An antibody against a Paenibacillus Xre family regulator

The surface this antibody covers lies mostly near the N-terminus of its target, a DNA-binding Xre family transcriptional regulator from an unclassified Paenibacillus. It takes in a helix and the following loop, which carries a tryptophan. All structures and binding effects here are inferred by computation, not observed.

Target: MLVWMLRQVMASRGIWSGAALARLLKEKAGYSLSAPSISALLSGQPRQMKAETLDALCTALECTPNDLWVFTPDSHIAEGGN

Starting antibody Fv: VH: QVQLQESGPGLVKPSETLSLTCTVSGGSVSDSKYLWGWIRQPPGKGLEWIGSIDSEGWGLYNPSLKSRVTISVDTSKNQFSLKMNSMTAADTAVYYCARLQLYPPPFARLGFTLYFDYWGQGTLVTVSS VL: QSALTQPPSVSGAPGQRVAISCTGSSAIIAPGNAVHWYQQLPRTAPKLLIYGSNKRPSGVPDRFSGSQSGTSASLVITGLQPEDEADYFCQSLDKFLLLLVFGTGTKVTVL

Predicted structure:
Amino acid sequence: MLVWMLRQVMASRGIWSGAALARLLKEKAGYSLSAPSISALLSGQPRQMKAETLDALCTALECTPNDLWVFTPDSHIAEGGN
Amino acid sequence: QVQLQESGPGLVKPSETLSLTCTVSGGSVSDSKYLWGWIRQPPGKGLEWIGSIDSEGWGLYNPSLKSRVTISVDTSKNQFSLKMNSMTAADTAVYYCARLQLYPPPFARLGFTLYFDYWGQGTLVTVSS
Amino acid sequence: QSALTQPPSVSGAPGQRVAISCTGSSAIIAPGNAVHWYQQLPRTAPKLLIYGSNKRPSGVPDRFSGSQSGTSASLVITGLQPEDEADYFCQSLDKFLLLLVFGTGTKVTVL
Repeated sequence: MLVWMLRQVMASRGIWSGAALARLLKEKAGYSLSAPSISALLSGQPRQMKAETLDALCTALECTPNDLWVFTPDSHIAEGGN
Repeated sequence: QVQLQESGPGLVKPSETLSLTCTVSGGSVSDSKYLWGWIRQPPGKGLEWIGSIDSEGWGLYNPSLKSRVTISVDTSKNQFSLKMNSMTAADTAVYYCARLQLYPPPFARLGFTLYFDYWGQGTLVTVSS
Repeated sequence: QSALTQPPSVSGAPGQRVAISCTGSSAIIAPGNAVHWYQQLPRTAPKLLIYGSNKRPSGVPDRFSGSQSGTSASLVITGLQPEDEADYFCQSLDKFLLLLVFGTGTKVTVL
């Protein structure tokens, strides 16, 4: 099961709002997302994403794709070690 | 040194809305390093986090309370506030405001938690007919 | 229904060592997900005692120490004094729910 961790990664960088994420994307990655696109990323897990968007998020938040999309083996059977 | 002081009514009727304000002195609610939060404690019981808000108006809320809670900031008065709708007897508690800090500091590493470094004195809110 | 469990009470004579456990799931207590501790003296607000699992804010005596291992954290008071009689709460964050969680609380009694 994939878990979307964008808000948690943002919090680790001291940012909490979509506006702060938009500024960080622009400043660190030179990447612009519309306010609706940012709101969608913050409200739920995306079904798909452009490689450029993922690259920009990782660049701006100083993380890897695995930090944003955490794979957890079936939580009904066992909790994996982290 | 930062100080926080709760103010508001001590008595609320069932089904009505609680409105509390926290006044901050010796610091600023606009400081982007911090969150500003509300915690409650029923008499003789444990602590329950209600929610917290940043200087830009973004909030984290306890999921069990989120549907009836609004936290807001008024930077001109250096205050933040709690509104909680549909109060019941189960909501009788001491309500605290507090400042929150991130741990570890931003960009130190991934993974975070928050802690409450300064607390107000608390105000008892009783929900009774 | 707290996800952080503490013993209801512990006691010790003056000068003794007491320890308070705080146990939770790996969502709440894990490496990189620190535990904080608060002291609540009778009829007062909670006060930060330990943050980051083992760090003392300025003004907290070194007889208070904290540690974390696995899904458990511990607060230790050495040289127990009468003024240490209080309620103690652990706290952290459930990282999946973004929920700040307090422990069930422990009353320390000085005999």

Numbering is sequential along each chain. Each design adds mutations to the running best, initially the starting antibody, and is compared with it.

Problem: What does light-chain K95R do in CDR-L3?

Solution: Predicted binding is about the same, so lysine stays. Both residues hydrogen-bond to target Q8 through their backbone, which needs no particular side chain.

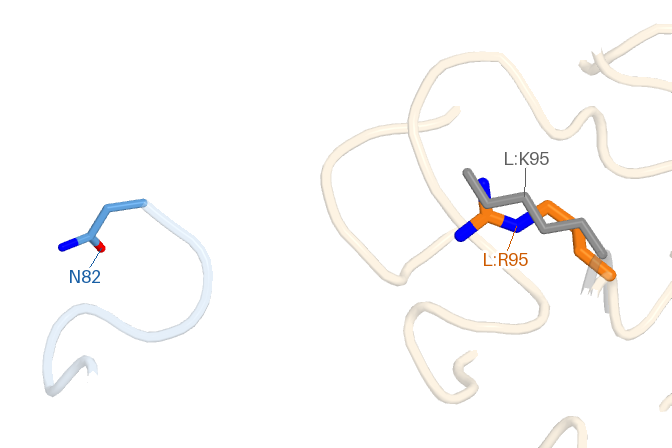
Light-chain K95R near target N82, with the old side chain gray, the new one orange and target residues blue. The close-ups each come from a single predicted structure, whose polar contacts are dashed; the text counts only contacts that most of the models share.

Problem: How does heavy-chain A108I/T113S fare in CDR-H3?

Solution: It is predicted to bind far better and becomes the running best. Neither position steadily contacts the target, before or after, but the pose shifts. Heavy-chain D54 gains a salt bridge with target R7, and heavy-chain E56 trades its hydrogen bond to target S17 for one to the G18 backbone. The effect may come through loop shape, and neither mutation can be credited alone.

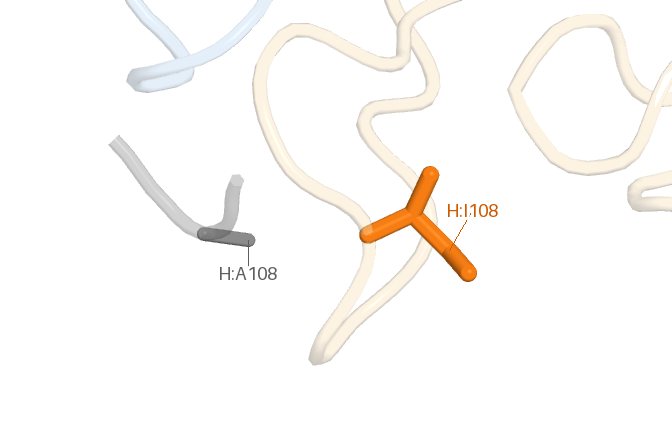
Heavy-chain A108I, with the old binder laid onto the new pose and no target residue close enough to draw.

Problem: What about light-chain K95R on this new background?

Solution: Predicted binding is essentially unchanged, and the mutation is dropped. Lysine's backbone bond to target Q8 gives way to a faint contact, at no evident cost.

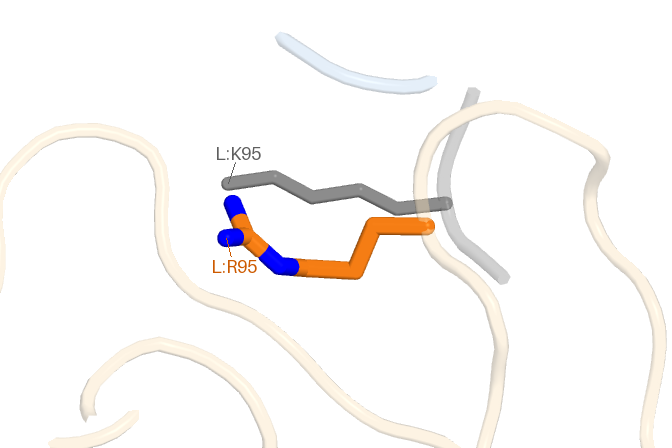
Light-chain K95R, with no target residue close enough to draw.

Problem: What follows from heavy-chain L35Y in CDR-H1?

Solution: This design is predicted to bind worse and is set aside. Tyrosine rests against target W16 as leucine does, but the pose moves, breaking the heavy-chain D54 salt bridge to target R7. The larger ring may not fit the same space.

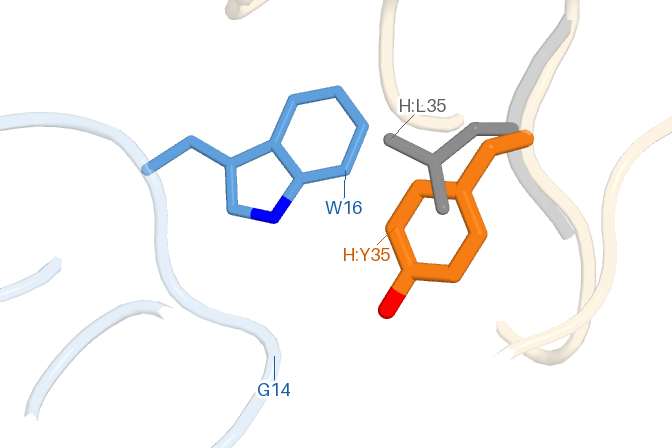
Heavy-chain L35Y near target G14 and W16, with the old binder laid onto the new pose.

Problem: And heavy-chain L35F?

Solution: It is predicted to bind far worse, so leucine stays. The model cannot place this variant reliably, leaving no contacts to compare. Since phenylalanine lacks a hydroxyl, the ring itself may be the difficulty.

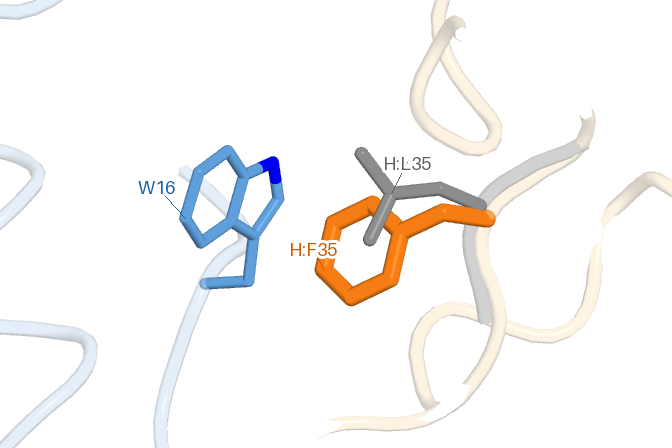
Heavy-chain L35F near target W16, with the variant laid onto the earlier design's pose.

Problem: What happens with heavy-chain W58Y/L102Q, in CDR-H2 and CDR-H3?

Solution: The pair is predicted to bind far worse and is discarded. Tryptophan touches target R7, W16, L42 and S43 and hydrogen-bonds to the L42 backbone, whereas tyrosine reaches only W16 and S17. Glutamine exchanges leucine's packing against target A11, G14 and I15 for a bond to the A11 backbone. The pose shifts too, and either mutation could be responsible.

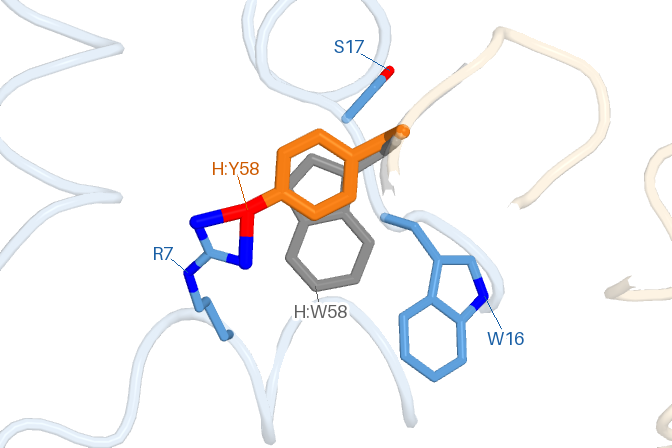
Heavy-chain W58Y near target R7, W16 and S17, with the old binder laid onto the new pose.

Problem: How does heavy-chain P104Q affect CDR-H3?

Solution: The design is predicted to bind better and becomes the running best. Proline lies against target S12 and G14. Glutamine keeps the G14 contact and hydrogen-bonds to the S12 backbone. Unlike proline it can donate hydrogen bonds, which plausibly suits the exposed carbonyls at a helix end.

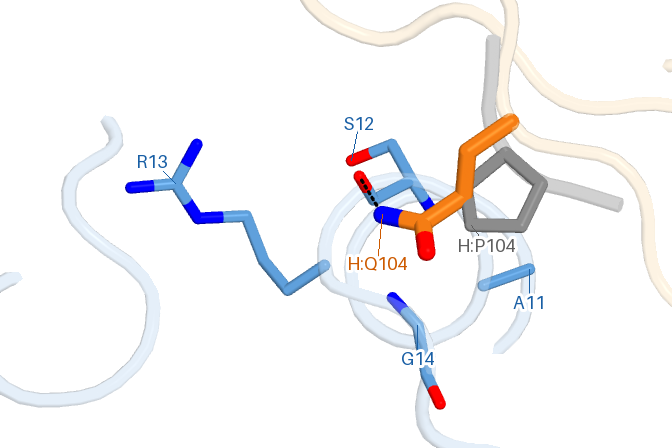
Heavy-chain P104Q near target A11, S12, R13 and G14.

Problem: What comes of heavy-chain W58G?

Solution: This version is predicted to bind better and takes over as the running best. Tryptophan's contacts with target R7 and S43 disappear, and glycine only grazes W16 and S17. In the shifted pose, heavy-chain D54 loses its R7 salt bridge, but heavy-chain E56 pairs with target R23, and the heavy-chain G59 backbone bonds to target R7 and the W16 backbone. Removing the side chain probably lets the loop settle closer.

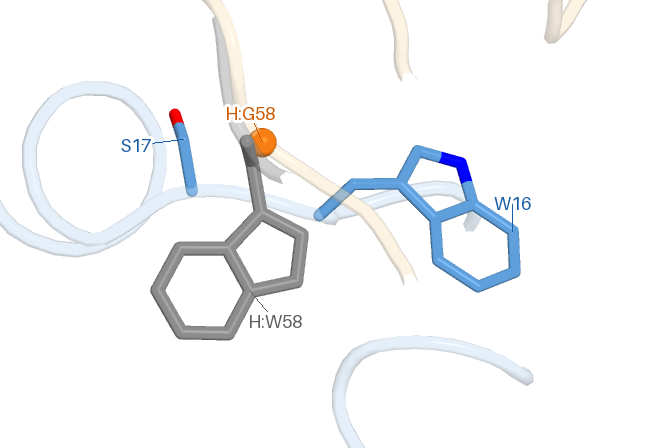
Heavy-chain W58G near target W16 and S17, with the old binder laid onto the new pose.

Problem: Where does heavy-chain F112N in CDR-H3 lead?

Solution: It is predicted to bind worse and is not kept. Phenylalanine covers target Q8, A11 and S12, while asparagine touches only S12. This face of the helix seems to favor a broad nonpolar partner.

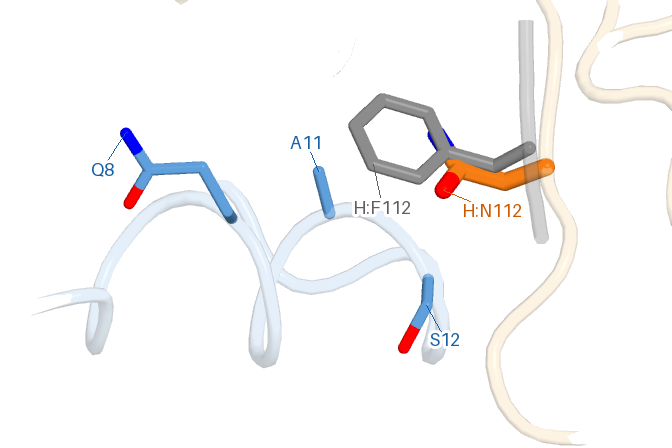
Heavy-chain F112N near target Q8, A11 and S12.

Problem: What does heavy-chain D54T/L60I do in CDR-H2?

Solution: Predicted binding holds level, and the running best stands. Threonine meets target W16 more fully than aspartate does, and isoleucine preserves leucine's greasy contact with the same ring.

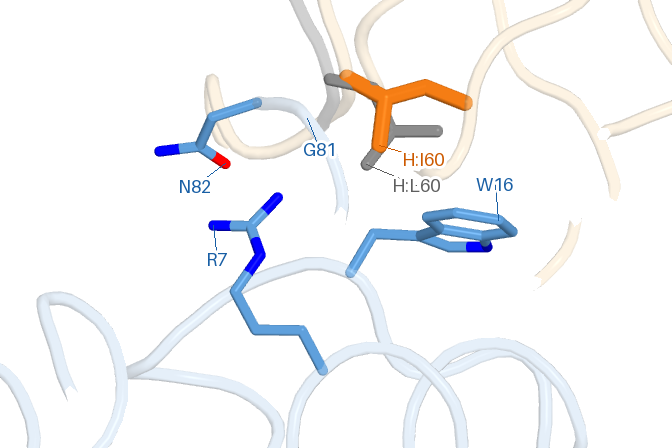
Heavy-chain L60I near target R7, W16, G81 and N82.

Problem: How about heavy-chain L35P/D54M?

Solution: This combination is predicted to bind far worse and is dropped. Both new residues touch target W16, but heavy-chain L60 loses that contact and heavy-chain G59 loses its backbone bond to it. Proline could distort the backbone or methionine could crowd the site; the design cannot separate these.

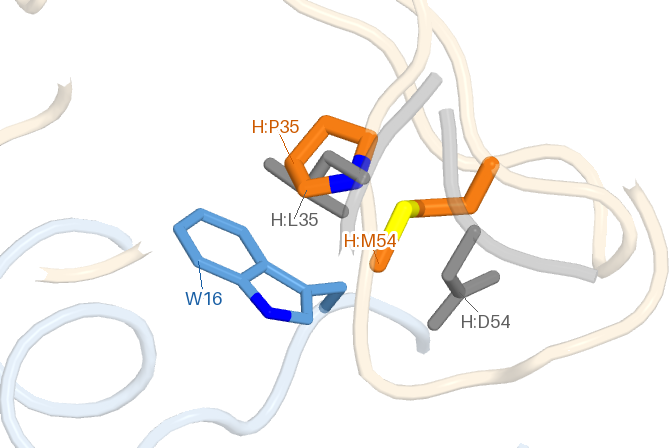
Heavy-chain L35P/D54M near target W16.

Problem: What is the effect of heavy-chain P105I with light-chain F96P?

Solution: No real change in binding is predicted, and neither is adopted. Heavy-chain position 105 has no lasting target contact with either residue. Light-chain position 96 gives up its packing against target M5 but retains its backbone bond to Q8.

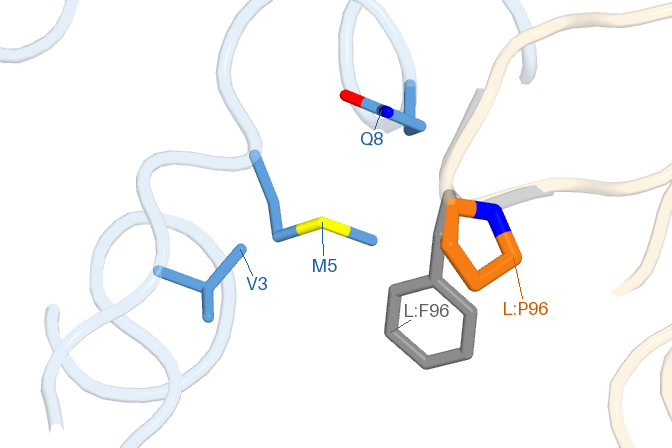
Light-chain F96P near target V3, M5 and Q8.

Problem: How does light-chain L98Q fare in CDR-L3?

Solution: It is predicted to bind worse, so leucine remains. Leucine nestles against target R7 and Q8, which glutamine hardly reaches. Backbone bonds from heavy-chain G59 to R7 and light-chain F96 to Q8 also go. Leucine may steady these long polar side chains by lying along their carbon stems.

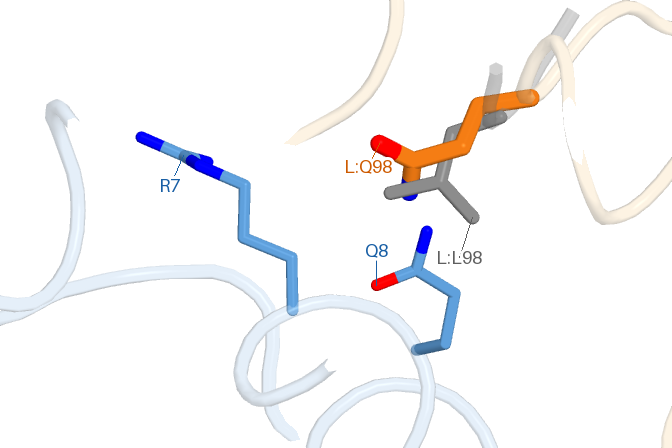
Light-chain L98Q near target R7 and Q8.

Problem: What does light-chain F96I change?

Solution: Predicted binding stays level, and phenylalanine is retained. Isoleucine keeps both the target M5 contact and the backbone bond to Q8, so an aromatic ring appears unnecessary.

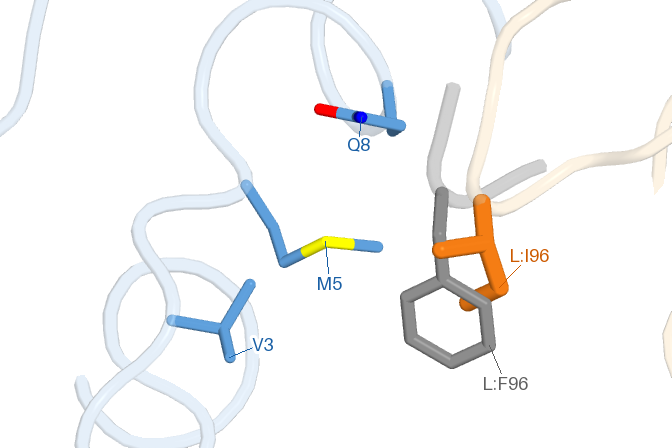
Light-chain F96I near target V3, M5 and Q8.

Problem: What happens with heavy-chain L35W?

Solution: The design is predicted to bind worse and is left behind. Tryptophan adds target G14 to leucine's W16 contact, but the heavy-chain G59 backbone bond to W16 is lost. As with the other rings here, extra bulk seems to disturb the fit.

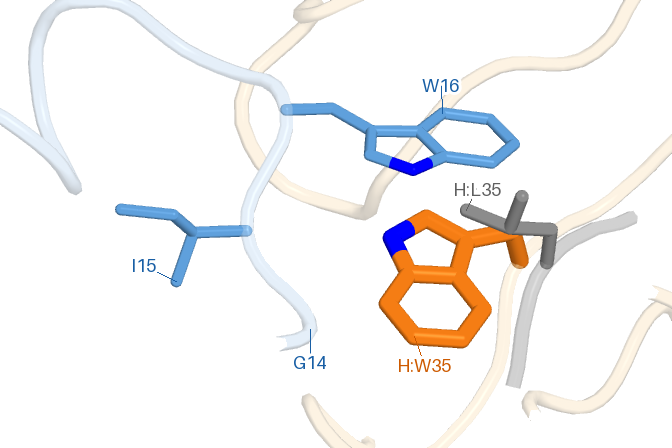
Heavy-chain L35W near target G14, I15 and W16.

Problem: And light-chain K95F?

Solution: It is predicted to bind about as well, leaving the running best unchanged. Phenylalanine keeps the backbone bond to target Q8 and adds packing against M5 and Q8. The contacts do not explain why this brings no gain.

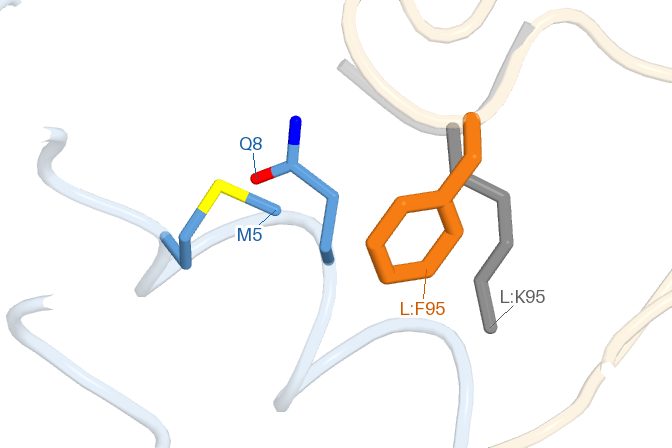
Light-chain K95F near target M5 and Q8.

Problem: What follows from heavy-chain G58D/L60S?

Solution: These mutations are predicted to bind worse together and are not kept. Aspartate leans on target S17, which glycine only brushes, while serine loses leucine's W16 contact. Between them, heavy-chain G59 loses its bonds to target R7 and W16. Either added bulk at 58 or lost packing at 60 could be the cause.

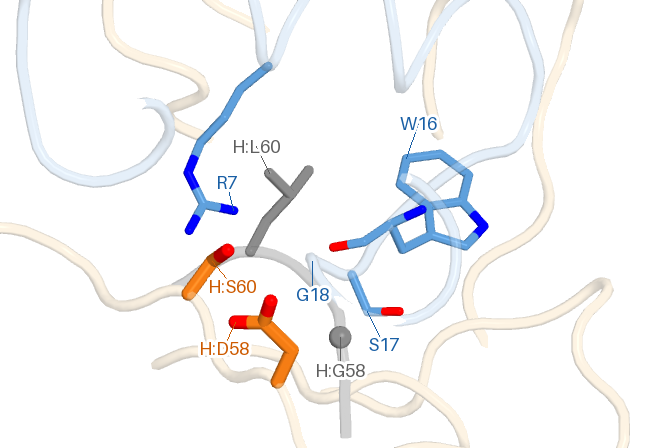
Heavy-chain G58D/L60S near target R7, W16, S17 and G18.

Problem: What does heavy-chain L60Y do?

Solution: The prediction is a tie, and leucine stays. Tyrosine keeps the target W16 contact and also reaches R7, suggesting that this position has room for a ring without needing one.

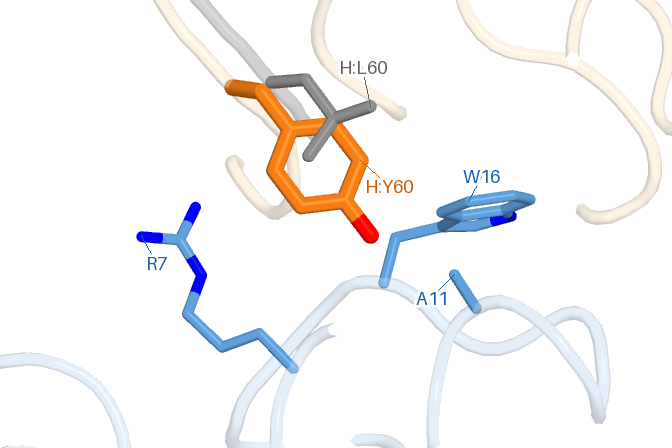
Heavy-chain L60Y near target R7, A11 and W16.

The overall best carries heavy-chain W58G/P104Q/A108I/T113S and the original light chain. It is predicted to bind far better than the start, with a confidently modelled interface.

Final design: VH: QVQLQESGPGLVKPSETLSLTCTVSGGSVSDSKYLWGWIRQPPGKGLEWIGSIDSEGGGLYNPSLKSRVTISVDTSKNQFSLKMNSMTAADTAVYYCARLQLYQPPFIRLGFSLYFDYWGQGTLVTVSS VL: QSALTQPPSVSGAPGQRVAISCTGSSAIIAPGNAVHWYQQLPRTAPKLLIYGSNKRPSGVPDRFSGSQSGTSASLVITGLQPEDEADYFCQSLDKFLLLLVFGTGTKVTVL

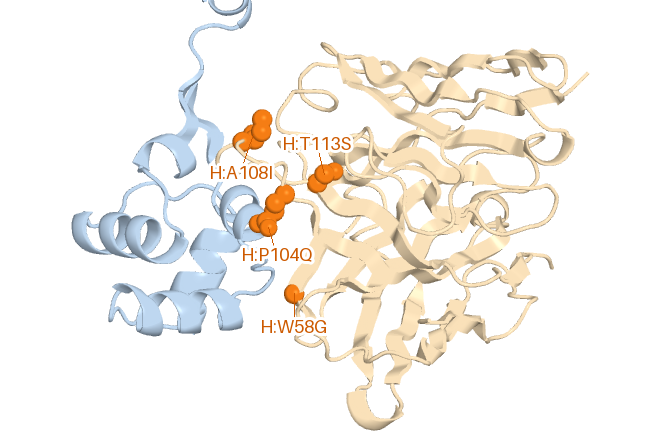
The whole final complex, with the target pale blue, the binder pale orange and side chains that differ from the start as orange spheres.

Against this target, the predictions favor nonpolar side chains around its W16: leucine at heavy-chain 35 and leucine or a comparable residue at heavy-chain 60, with heavy-chain L114 also in contact. Along the helix they favor phenylalanine at heavy-chain 112 and leucine at light-chain 98.

The favored polar contacts involve backbone. Glutamine at heavy-chain 104 bonds to target S12, and glycine at heavy-chain 58 appears to let neighboring G59 reach target R7 and W16. Heavy-chain E56 and R109 form salt bridges with target R23 and D67, though neither is tested by mutation. Heavy-chain I108 and S113 are favored as a pair, apparently indirectly, while light-chain 95 and 96 tolerate varied side chains.

The predictions argue against aromatic rings at heavy-chain 35, small or polar replacements like asparagine at heavy-chain 112 and glutamine at light-chain 98, and changes that cost heavy-chain G59 its backbone bonds.